# Mutating a minibinder against phosphonoacetate hydrolase

The target was phosphonoacetate hydrolase from Geobacter argillaceus.

Target sequence, possibly a single domain: MQGHGPVNSFGSREAASLRREMWFTEDTLKAQGAVLKNSGGIMAKGYLANKEHMSAIQMLGKGLAKRAGFRCEWCGGSDDLRPWDYRPDQEPEEAGLALLCSGCRELADGRQGDAHQLRGIRDALWSDIPAVAEGAARVLARSREPWAREAIDESFIDDTVKAELLKGL

Starting binder sequence: QPVEDMTPEELRKYLRSRGRMTLEFLRAGLFDESEYEEVERLIAAVAKIDPELAAELQRALEENKRKFAELKRAMGQ

Predicted structure:
């Protein structure tokens, strides 16, 4: 953990104000720890692993933003960009993270996209970054857009992942 | 999309978005001396379209510089 010397963890609480959306504040991670101590042992273990995971994502954040050119890596937009974790069960690395706008994070969460929005993420399939290409492919595979399966098949996504997505989720 | 191809409205959104993200990185102390000129250029660009954000960025840059200087002294020991 670099830099900022937070003297006062979650007591100050801007961390609590949005927390899955506040991604680069060390105070946020520390404040989260204080809140979870009141929840007991099992949550304390889950909290510590989650704290380390979020801290690792925060440390990757500057590199991630530079890779993304400070734009959504799925649609190119600039609205409320935050890291999205494609592989939450693995140690964070840049290949498992995508910088996404709020609309694309909603798509990642399973919300239905309209045809225009879904067409806007098609180019992400050509990325060599798994969180970008495979993440977008998962959204497109579920979408029933008539062009989506062919676009996924034509992409450079790993063949094992293509087979999984094209045969059904 | 290259910066030079942006409309004025696209450029404003880009600068605000980059500025807000850079503010979070600065508050986390993630910049070193080799990066300060680039941040200063960004602040100047943001000042043209969002002076309040530019002021926040300037304050965060000064705090980042202070933290980095303290780190260098500690590592030099």

Every structure and outcome described here came from computational prediction, and no affinity was measured.

1. G29A, made in the starting binder, was predicted to be neutral. Neither glycine nor alanine at this loop position made a lasting contact with the target. The binder moved, and the backbone of its L30 lost a hydrogen bond to target K62, apparently at little cost. The starting design remained the baseline.

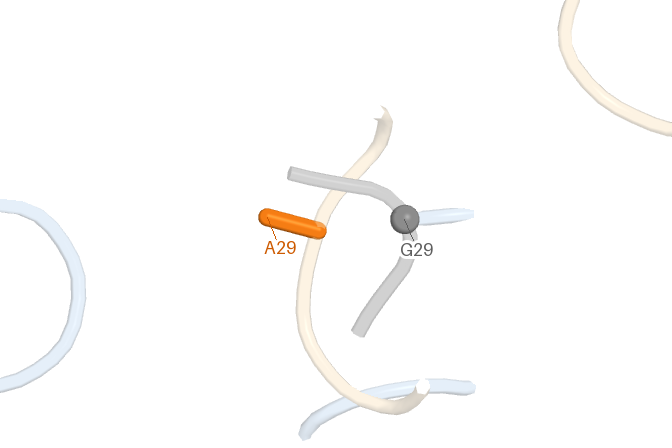
G29A, with the old residue in gray and the new in orange; target residues, blue in close-ups, are too distant to appear here. Each close-up shows one of several predicted models, with close polar atoms joined by dashes; the text follows the consensus of the predictions, so the two can differ.

2. R18F, in the first helix, was predicted to be severely damaging. The arginine had rested against target F70, whereas the mutant could not be placed reliably on the target. Pairing two aromatic rings can look attractive, but this site may need the flexibility or charge of arginine. The mutation was dropped.

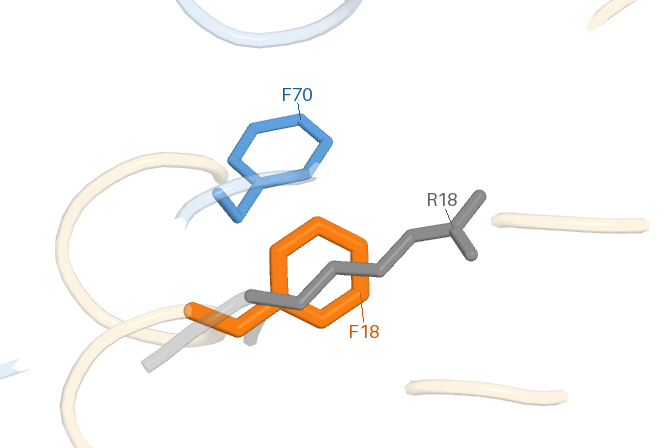
R18F beside target F70.

3. F25A/F31L was predicted to weaken binding greatly and was discarded. Binder F25, in the first helix, had covered target W23, G61, K62 and A65, while F31 in the following loop lay against target K62. Without these rings, no convincing complex emerged. Lost hydrophobic surface was a likely cause, although the two mutations could not be judged separately.

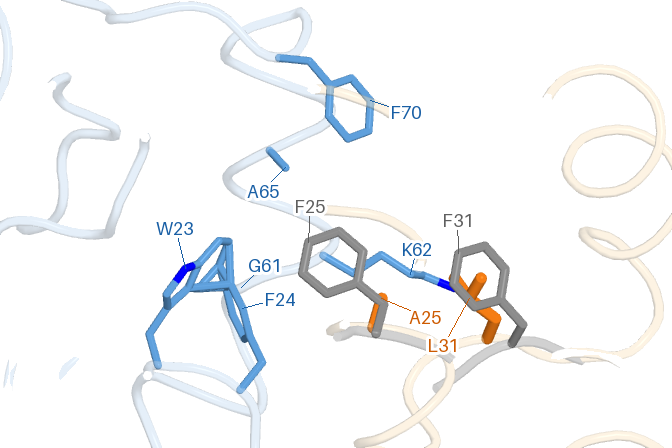
F25A/F31L overlaid on the earlier pose, with target W23, F24, G61, K62, A65 and F70.

4. In the third helix, K67V was predicted to be tolerated, with no gain. Neither side chain engaged the target consistently. The binder settled differently, and its M21 and F25 both lost touch with target W23, so those contacts seemed dispensable. The baseline kept its lysine.

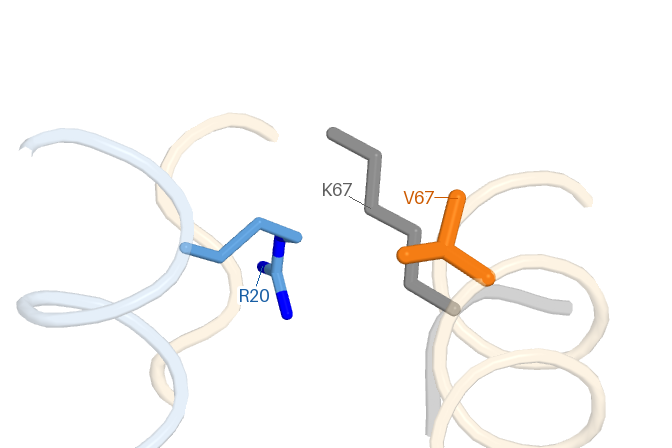
K67V near target R20, with the old binder superposed on the new pose.

5. S17N, in the first helix, was predicted to be advantageous. Serine had sat against target S78 and hydrogen-bonded to its backbone. In an adjusted pose, asparagine gave up that bond but touched both S78 and L81 of the same target loop. Its longer reach probably made the difference, and S17N became the baseline.

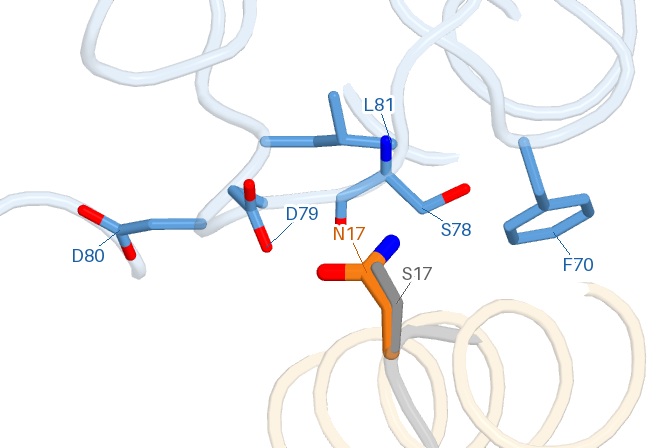
S17N with target F70, S78, D79, D80 and L81.

6. The pair Y14A/L30E was predicted to be strongly deleterious and was not kept. In the first helix, Y14 had leaned on target F70, but alanine only grazed target S78. In the binder's loop, L30 had lain across target M59 and K62, whereas glutamate offered just a backbone hydrogen bond to K62, with no salt bridge. Both mutations removed nonpolar packing, and either could have caused the decline.

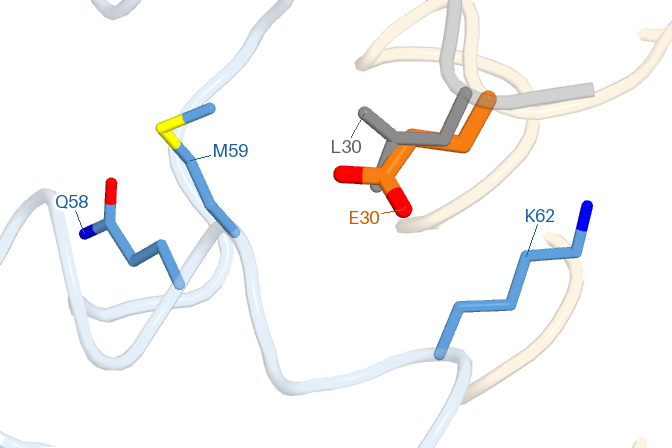
L30E with target Q58, M59 and K62.

7. N17H/R18F was predicted to be highly damaging, leaving the baseline unchanged. Binder N17 had contacted target S78 and L81, and R18 had contacted target F70, but the double mutant had no dependable binding mode. Because R18F alone had done the same in step 2, this step said little about histidine at position 17.

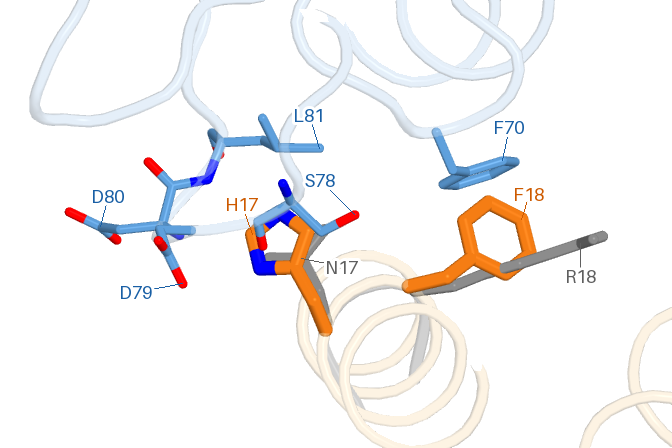
N17H/R18F overlaid on the earlier pose, with target F70 and S78 through L81.

8. R27E/F68Y was predicted to strengthen binding. In the first helix, R27 had only brushed target E21, while E27 made a backbone hydrogen bond to target W23. In the third helix, F68 had lacked a stable partner, and Y68 lightly touched target R19 and W23. The binder also repositioned: its G29 backbone bonded to target R19, its K67 met target W23, and its L71 met target M22. This broader interface plausibly explained the gain, though neither mutation could be credited alone. Both joined S17N in the baseline.

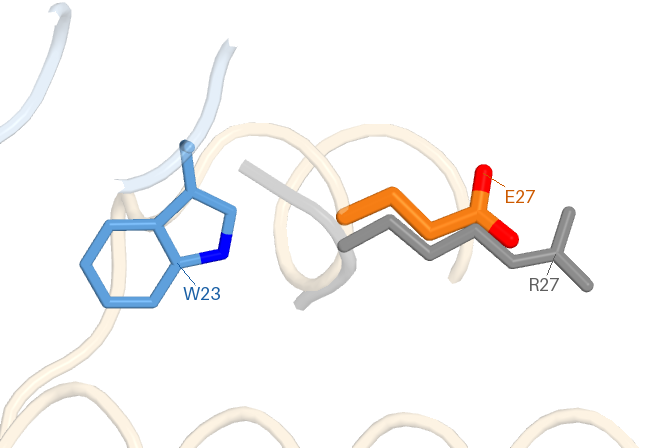
R27E beside target W23, with the old binder superposed on the new pose.

9. The reversion N17S was predicted to weaken binding sharply. In this baseline, N17 lay against target S78 and L81 and hydrogen-bonded to the backbone of target D80 and L81. Serine reached only the backbone of S78. As the binder moved, its E27 and K67 lost target W23 and its G29 lost target R19. The amide therefore seemed to support an orientation on which distant contacts depended, and it was retained.

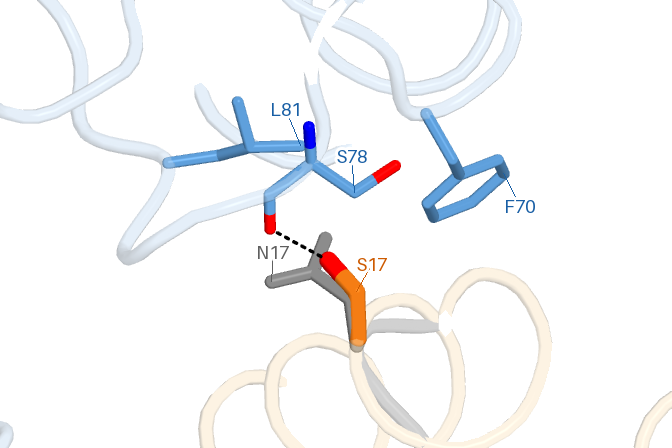
N17S with target F70, S78 and L81.

10. Y14H was predicted to be strongly deleterious. Histidine still touched target F70, as tyrosine had, so the local contact did not explain the result. Elsewhere, binder N17 lost its packing and hydrogen bond with target L81, and binder E27 lost its bond to target W23. The smaller, more polar ring may have seated the first helix differently. Tyrosine stayed.

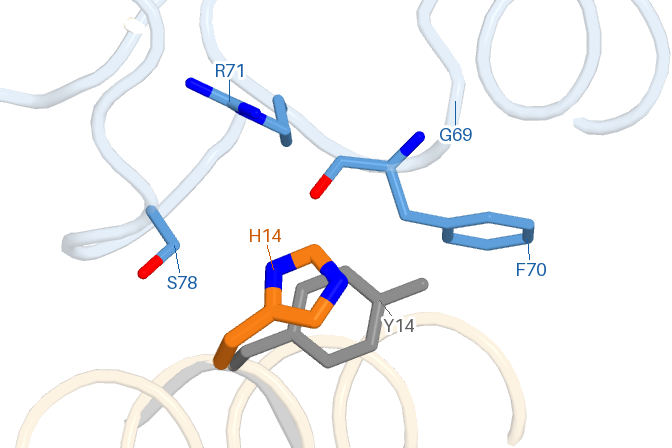
Y14H among target G69, F70, R71 and S78.

11. N17T was predicted to be damaging, though less so than the return to serine. Threonine preserved contact with target S78 and L81, perhaps through its extra methyl group, but bonded to the backbone of S78 instead of D80 and L81. In the altered pose, binder E27, L30 and L71 lost target W23, M59 and M22, respectively. A short hydroxyl side chain again seemed unable to replace the amide, and the baseline stood.

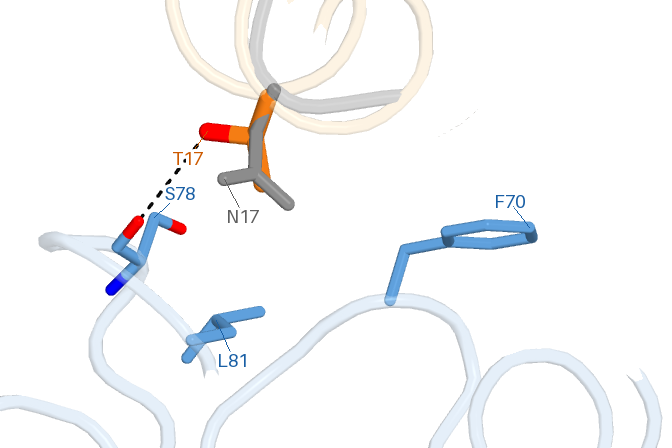
N17T with target F70, S78 and L81.

12. In the second helix, E35L was predicted to weaken binding drastically and was rejected. The glutamate had formed salt bridges with target K62 and K66, and with leucine no trustworthy arrangement of the complex was found. Leucine cannot pair with those positive charges, which suggested that the ionic interaction was an important anchor.

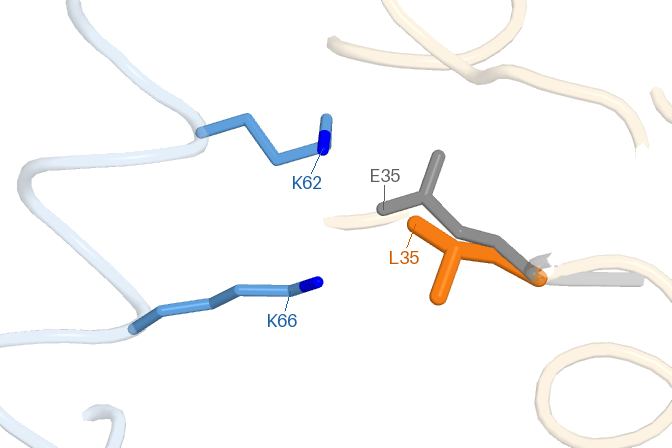
E35L overlaid on the earlier pose, with target K62 and K66.

13. Y14V/L26M, both in the first helix, was predicted to be severely deleterious. Valine contacted target R71 in place of F70, and methionine lost the glancing contact that leucine had made with target W23. Binder N17 exchanged its bond to the backbone of target L81 for one to S78, while binder E27 and G29 lost their backbone bonds. New contacts from binder M21 to target A65 and from binder L30 to target Q58 did not compensate. The result fitted a need for tyrosine at position 14, although L26M may have contributed. Neither was kept.

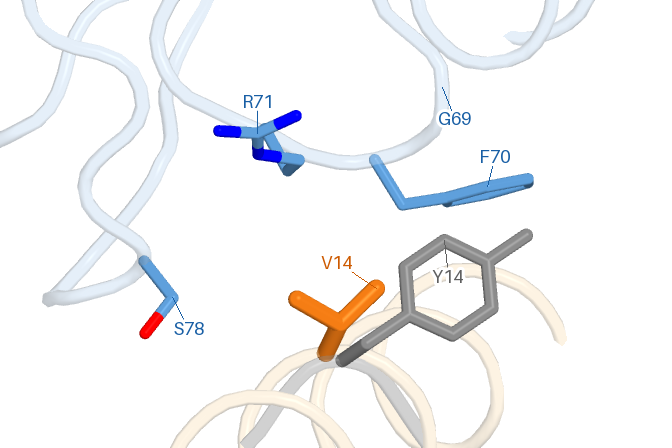
Y14V with target G69, F70, R71 and S78.

14. P2I/N17D was predicted to be very damaging and was set aside. Position 2, in the binder's N-terminal loop, had no persistent partner either way. Aspartate 17 touched and hydrogen-bonded to target S78, but lost target D80 and L81 and brought its negative charge close to target D79. The displaced binder gained contacts, including a salt bridge from its K13 to that same D79, yet its E27, G29 and K67 lost theirs. Charge repulsion and loss of the amide donor were plausible causes, though N17D was not tested alone.

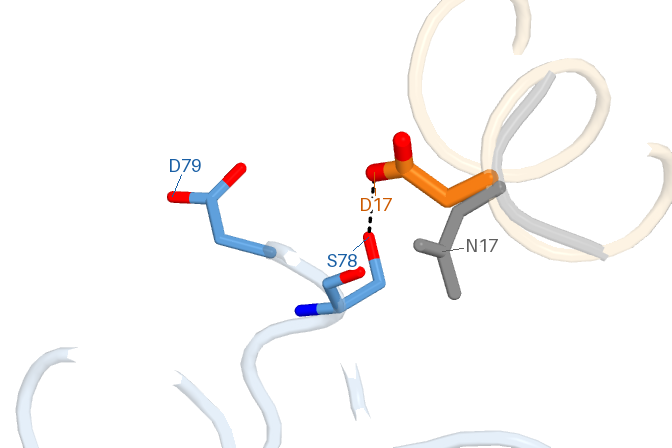
N17D beside target S78 and D79.

15. M6E/K13L was predicted to weaken binding. Locally, both contacts looked firmer: in the N-terminal loop, E6 turned a faint contact with target R71 into a salt bridge, and in the first helix, L13 settled against target S78 where lysine had skimmed S78 and D79. Binder Y14 also gained target R71. However, binder N17 left target L81 and bonded to the backbone of S78, and binder E27 lost its bond to target W23. The local gains seemed to come at the price of a poorer overall fit, and the baseline was unchanged.

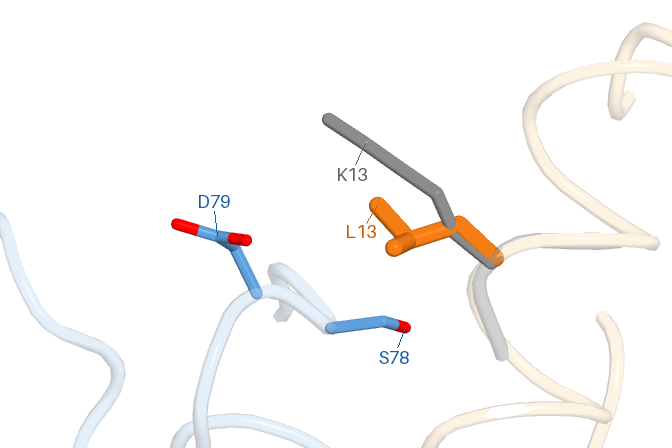
K13L beside target S78 and D79.

16. N64H, in the third helix, was predicted to be beneficial. Histidine lay against target W23, as asparagine had, and the binder held its pose while its L71 gained contact with target F10. The imidazole may have offered the tryptophan a broader surface than the amide did. N64H was carried into the baseline.

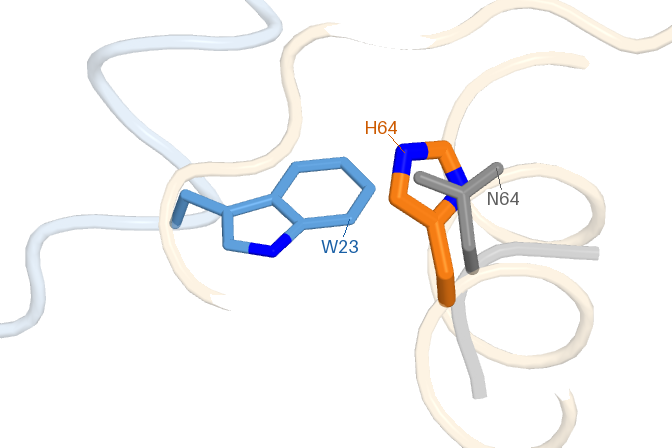
N64H beside target W23.

17. T22V/D32W was predicted to be strongly damaging and was not adopted. In the first helix, valine made fuller contact with target F70 than threonine had. In the following loop, aspartate had just reached target R19, whereas tryptophan found no regular partner. The binder moved, and its Y14 gained a bond to the backbone of target G69, but its N17 again traded target L81 for a bond to S78, and its E27 lost the bond to target W23. That rearrangement probably outweighed the added packing, though it could not be assigned to either mutation.

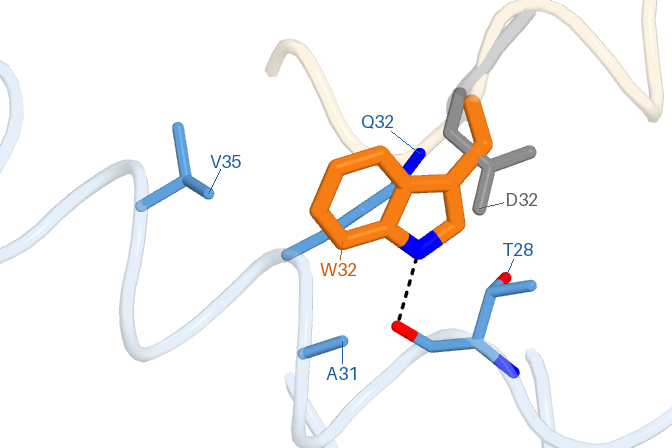
D32W with target T28, A31, Q32 and V35.

The best design was the baseline from step 16, S17N/R27E/N64H/F68Y. It had a confidently modelled interface and was predicted to bind much more strongly than the starting binder.

Final binder sequence: QPVEDMTPEELRKYLRNRGRMTLEFLEAGLFDESEYEEVERLIAAVAKIDPELAAELQRALEEHKRKYAELKRAMGQ

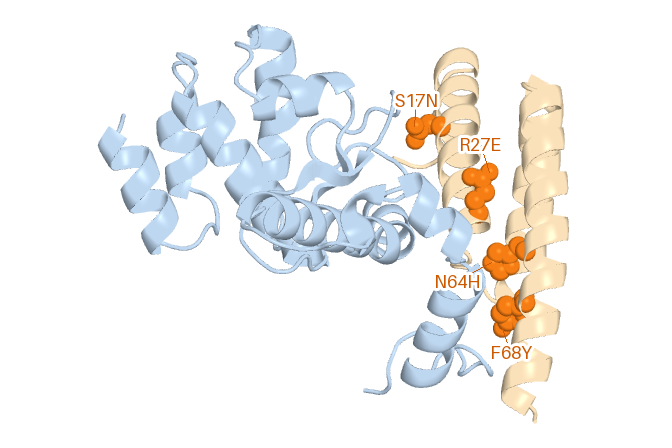
The final complex, with the target in pale blue, the binder in pale orange and the side chains that differ from the start as orange spheres.

Against this target, the predictions favored a first helix that surrounded target F70 with large side chains: Y14, R18, M21 and F25. Binder M21 also reached target L81 and L99, while F25 covered target G61, K62 and A65. At binder position 17 they favored asparagine, a neutral amide long enough to bond to the backbone of target L81, over serine or threonine. Target K62 was best met by nonpolar packing from binder L30 and F31 together with a negative charge at binder position 35.

The predictions also favored extending the interface toward the target's N-terminal region. There, binder E27 and G29 made backbone hydrogen bonds to target W23 and R19. From the binder's third helix, the H64 ring and K67 lay against target W23, while the aromatic or aliphatic Y68, L71 and M75 together covered target F10, A15, L18, R19 and M22.

The single mutations to avoid, by these predictions, included histidine at binder position 14, phenylalanine at 18 and leucine at 35. Paired mutations argued less directly against small residues at 14, an acid at 17 or 30, and removing the rings at 25 and 31. Above all, a new local contact was a poor trade when it came with binder N17 leaving target L81 and binder E27 leaving target W23.